# Fitting a nanobody to a strand-and-loop site on an actinomycete carboxypeptidase family protein

How do you cover a protein surface where aromatic rings, small aliphatic groups, charges and exposed backbone all lie close together? Burying the nonpolar parts can be favorable, but any polar group that loses its water needs a new partner. That was the problem posed by this site on a carboxypeptidase family protein from Actinomycetes.

Target sequence: MLGIVRRSALAGALAMSLAVATVGFAPPSAAATPPYGLLKLVFRCAHVGSVSVKVVGPGVAASARDDNGTHYFRGRPGAYRVKRLANGRIAPRSRLIQIPKFSTRTVNVCSLKWPGRP

Starting nanobody: QLQLVESGGGLVQPGGSLRLSCEASGFTLSNYDMAWYRQAPGKQRELVAVISTSGRAMYADSVKGRFTISRDNAKNTVYLQMNSLRPEDTAIYYCAKFDSELPHIFKLYWGKGTPVTVSS

All structures and binding effects here were predicted by a model, and none was measured. Residues are numbered sequentially along each chain, without an antibody numbering scheme. Every replacement was made in the nanobody, and each mutant was compared with its parent, the best design up to that point.

## 1. F98G

Phe98 in CDR3 rested against the target's Tyr36 and Arg74. Replacing it with glycine was predicted to be strongly deleterious, and the mutant could not be placed reliably on the target. Losing the ring probably removed useful packing, and glycine may also have loosened the loop.

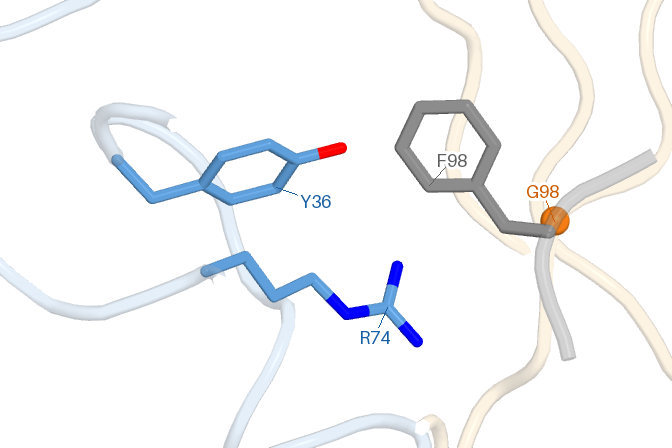
F98G laid onto the parent's pose near target Tyr36 and Arg74, with the old side chain in gray, the new residue in orange and the target in blue. Dashes in these pictures mark polar contacts in a single prediction; only those that persist from model to model count as bonds in the text.

## 2. I105V

Ile105 in CDR3 lay across target Ala62, Ser63, Ala64 and Phe73. The valine mutant came out behind in the prediction, with no dependable binding geometry. Valine keeps the branching but is one carbon smaller, so it may have filled this patch less completely.

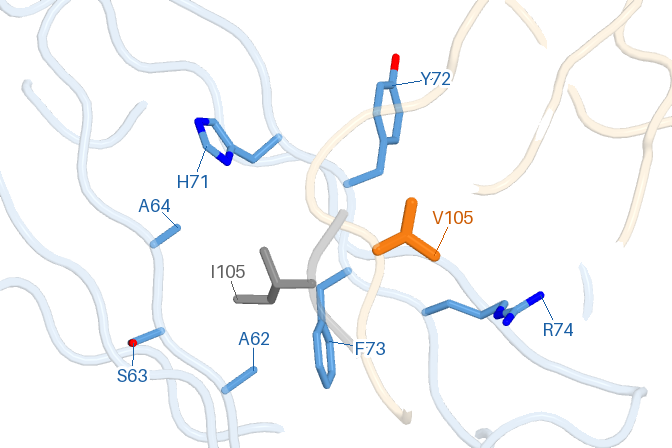
I105V beside target Ala62, Ser63, Ala64 and Phe73.

## 3. K107S

Lys107 in CDR3 formed a salt bridge with target Asp66 and leaned on His71. Serine was heavily disfavored by the calculation, which left the complex uncertain. A short, neutral side chain presumably supplied neither the reach nor the charge of lysine.

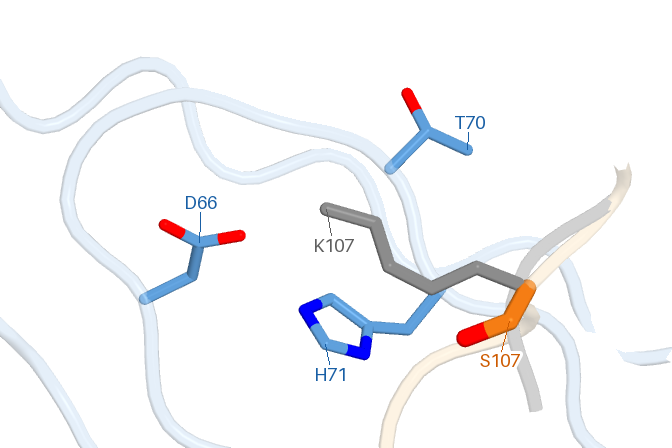
K107S laid onto the parent's pose, with target Asp66, Thr70 and His71.

## 4. M58D

Met58 in CDR2 touched the target's loop residues Pro34, Pro35, Tyr36 and Phe102. Aspartate was predicted to be roughly neutral and was not kept. It held all those contacts except Tyr36. Meanwhile, binder Val50 met target Phe102, and binder Lys64 came near the like charge of target Lys101. These gains and losses may have balanced.

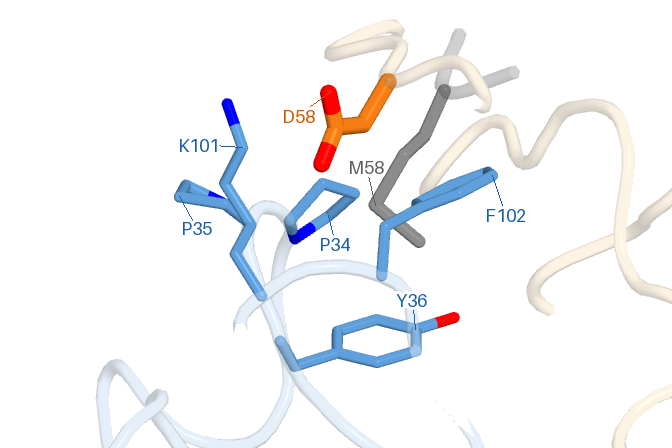
M58D among target Pro34, Pro35, Tyr36, Lys101 and Phe102.

## 5. L108I

Leu108 in CDR3 sat against target Tyr72. The isoleucine mutant was predicted to bind more tightly and became the parent. It still touched Tyr72, but the nanobody shifted on the target. Branching closer to the backbone may have favored an extended conformation, although the contacts alone did not explain the gain.

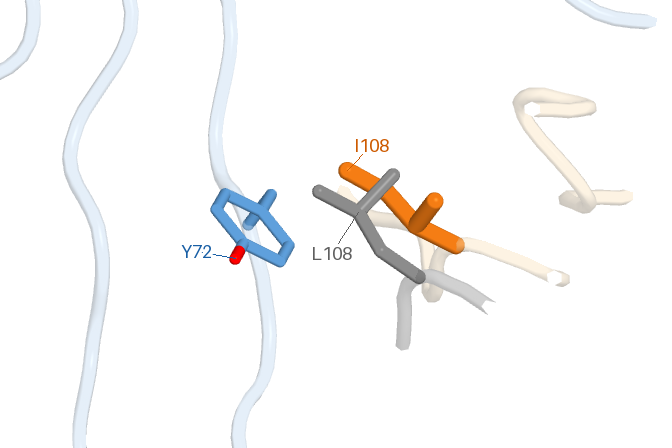
L108I next to target Tyr72.

## 6. V50W

In the new parent, Val50 in CDR2 contacted target Phe102. Tryptophan was far inferior by the score, and no trustworthy complex emerged. The indole was probably too large for the space that valine occupied.

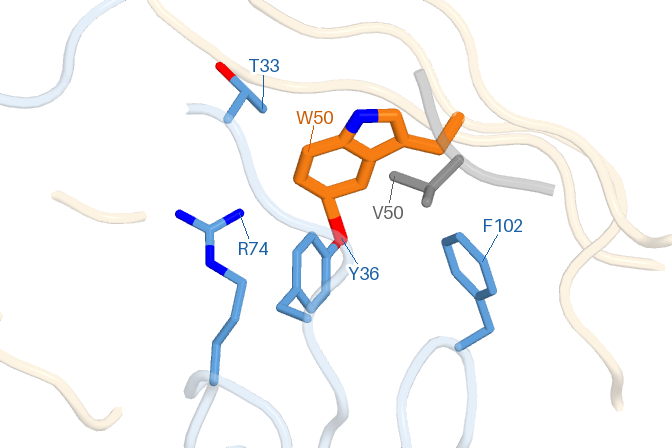
V50W with target Thr33, Tyr36, Arg74 and Phe102.

## 7. I105D

Ile105 now touched target Ala62 and Phe73. With aspartate there, the nanobody was predicted to bind more weakly.

In a shifted pose, Asp105 stayed against target Phe73, hydrogen-bonded to His71 and paired its backbone with that of Tyr72. Binder Pro103 gained a backbone-to-backbone hydrogen bond with target Arg74. However, binder His104 lost its bonds to the Arg74 backbone and traded target Val60 for Ala62. The new polar contacts apparently did not repay this rearrangement and the cost of putting a charge on a largely nonpolar patch.

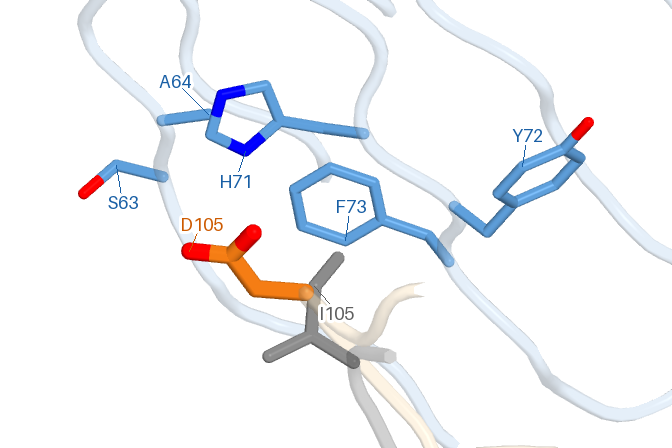
I105D with the parent laid onto the new pose, near target His71, Tyr72 and Phe73.

## 8. V50F

Val50, still in contact with target Phe102, was changed to phenylalanine. This mutant came out far behind in the prediction, and its placement was unresolved. Together with the tryptophan result, that suggested too little room for an aromatic ring.

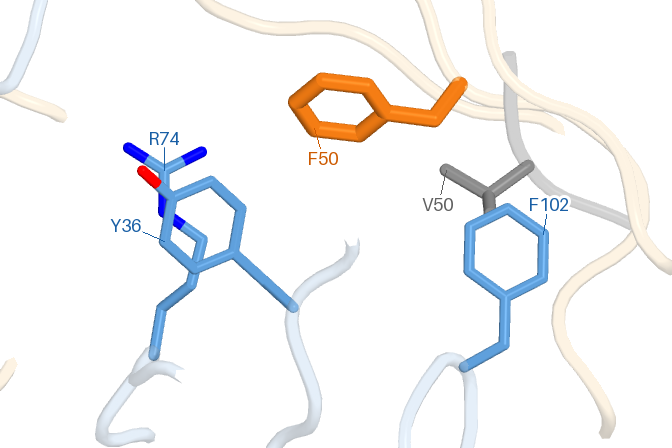
V50F near target Tyr36, Arg74 and Phe102.

## 9. Y59L

Tyr59 in CDR2 only grazed target Phe102. Leucine was favored by the calculation and was carried forward alongside L108I. Its contact with Phe102 was just as marginal, so the interface offered no clear explanation. An effect on the conformation of CDR2 was one possibility.

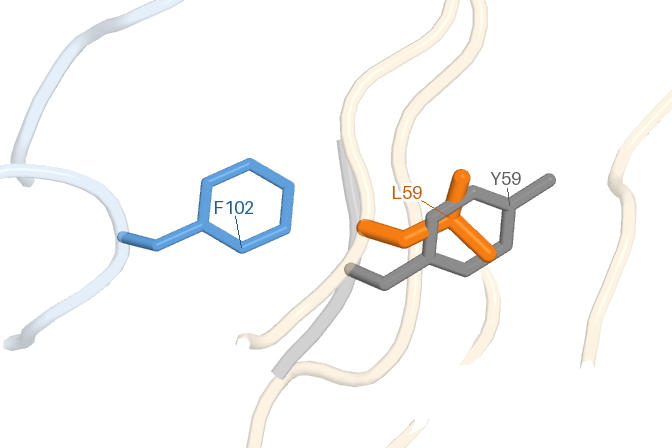
Y59L and target Phe102.

## 10. I108R

Ile108, which lay against target Tyr72, was replaced with arginine. The change was predicted to be severely deleterious, and the model settled on no reliable arrangement. Although arginine can stack on aromatic rings, this position seemed to prefer a compact hydrophobic group to a long, charged one.

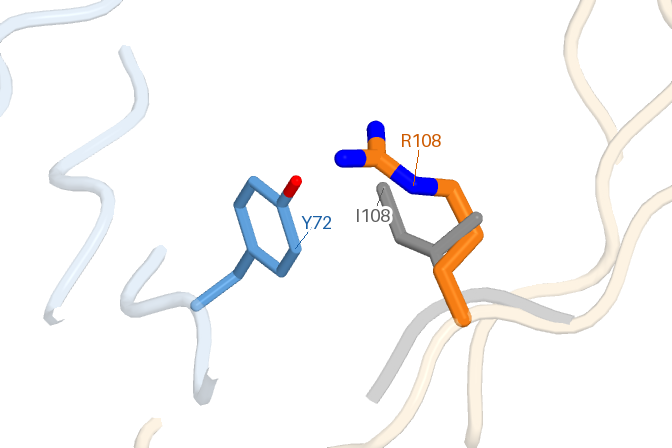
I108R laid onto the parent's pose beside target Tyr72.

## 11. F98S

In this parent, Phe98 rested on target Tyr36. The serine mutant was predicted to bind much more weakly and could not be positioned with confidence. Since serine is less flexible than glycine yet also fared poorly, the missing ring was the likelier common cause.

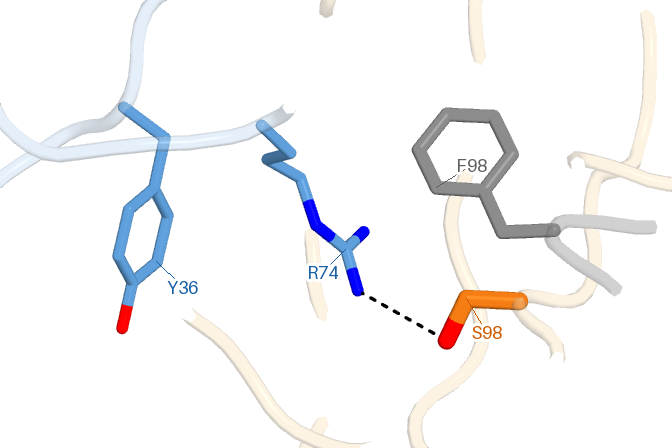
F98S with target Tyr36 and Arg74.

## 12. I105S

Serine took the place of Ile105, which contacted target Ala62 and Phe73. The calculation strongly disfavored it and gave no credible pose. Valine, aspartate and serine had all fallen short, consistent with a need for isoleucine's nonpolar bulk.

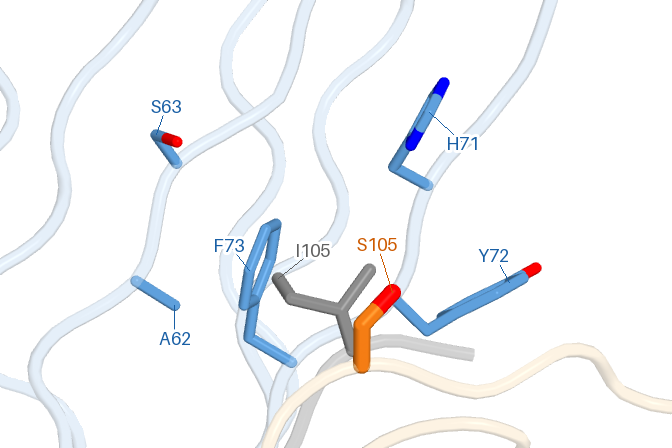
I105S beside target Ala62, Ser63 and Phe73.

## 13. I108L

This replacement restored the original leucine opposite target Tyr72, now with Y59L present. It was inferior by the score, so isoleucine stayed. Leucine still reached Tyr72, but the pose moved, separating binder His104 from target Ala31 and binder Phe106 from target Leu38. Isoleucine thus led in both backgrounds, perhaps through how it seated the rest of CDR3.

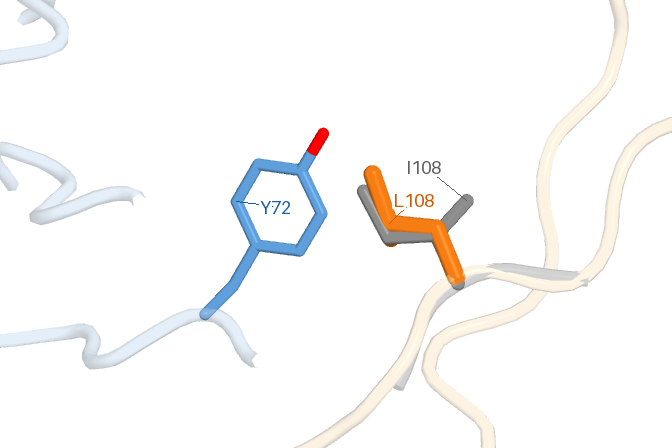
I108L at target Tyr72, with the parent laid onto the new pose.

## 14. D33W

Asp33 in CDR1 made a salt bridge with target Arg74. Tryptophan was predicted to be deleterious. Its ring lay against Tyr36 and Arg74, and binder Ile105 picked up target Ser63, Ala64 and His71. The salt bridge disappeared, however, as did the links from binder Met58, Pro103 and His104 to target Pro34, Arg74 and Ala31, respectively. The added packing seemingly could not make up for those losses.

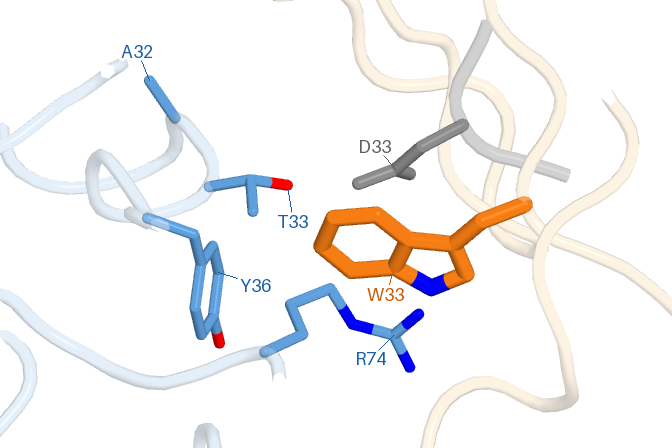
D33W near target Ala32, Thr33, Tyr36 and Arg74.

## 15. F106K

Phe106 in CDR3 nestled among target Leu38, Tyr72 and Arg74, with its backbone hydrogen-bonded to that of Tyr72. Lysine came out far behind in the prediction, leaving the binding mode undefined. It probably sacrificed aromatic packing while bringing a positive charge close to Arg74.

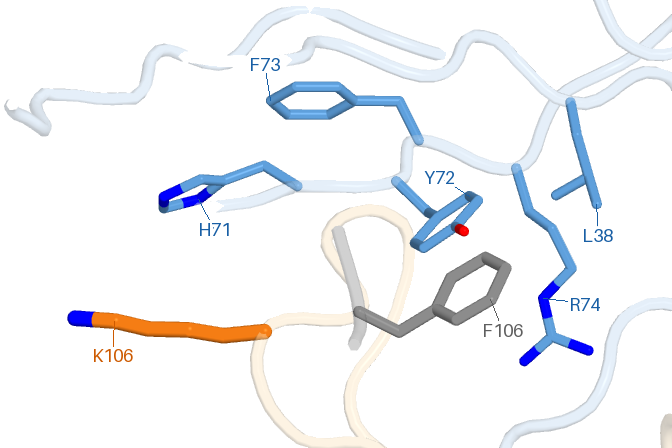
F106K among target Leu38, Tyr72 and Arg74.

## 16. S100D

Ser100 in CDR3 made only glancing contact with target Arg74. The aspartate mutant was predicted to bind much more tightly and became the parent.

Asp100 formed a salt bridge with Arg74. Binder Phe98 also gained contact with that arginine, binder Glu101 hydrogen-bonded to target His71, and binder Ile105 reached target Ser63. The hydrogen bond from the backbone of binder Pro103 to Arg74 was lost. The new charge pair was the likeliest source of the gain, possibly helped by the adjustments around it.

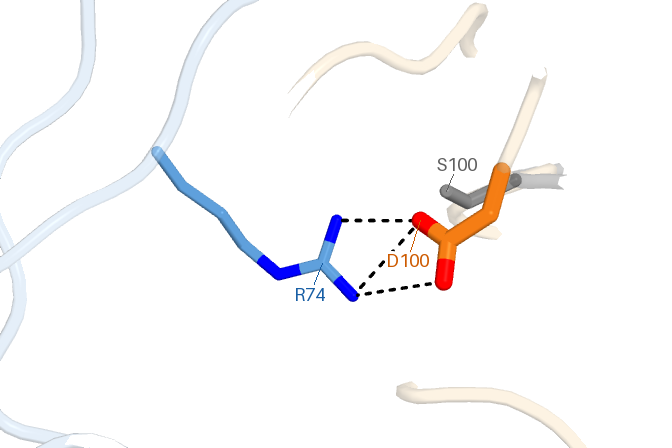
S100D next to target Arg74.

## The best design and what the target favored

The best design combined Y59L/S100D/L108I. It was far superior to the start by the score, and its interface was modelled with confidence.

Final sequence: QLQLVESGGGLVQPGGSLRLSCEASGFTLSNYDMAWYRQAPGKQRELVAVISTSGRAMLADSVKGRFTISRDNAKNTVYLQMNSLRPEDTAIYYCAKFDDELPHIFKIYWGKGTPVTVSS

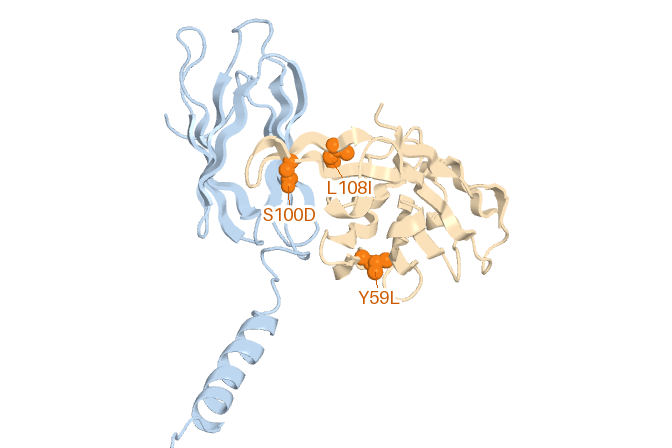
The whole final complex, with the target in pale blue, the nanobody in pale orange and the Y59L/S100D/L108I side chains as orange spheres.

CDR3 carried most of the modelled interface, with the backbones of binder His104 and Phe106 paired to target Arg74 and Tyr72. Along this stretch of the binder, the predictions favored closely fitting hydrophobic side chains: isoleucine at 105 and 108, and phenylalanine at 106. They also preferred lysine to serine at 107, although in the final model it bonded to the backbone of target Thr70 instead of pairing with Asp66.

Around target Arg74, the predictions favored carboxylates at binder positions 33 and 100, with the ring of Phe98 against both that arginine and target Tyr36. Near target Phe102, compact valine was preferred at binder position 50 and leucine at 59, while 58 tolerated either methionine or aspartate.

The changes to avoid, by these predictions, were removing the ring at 98, shrinking 105 or making it polar, placing a positive charge at 106 or 108, and introducing aromatic bulk at 33 or 50.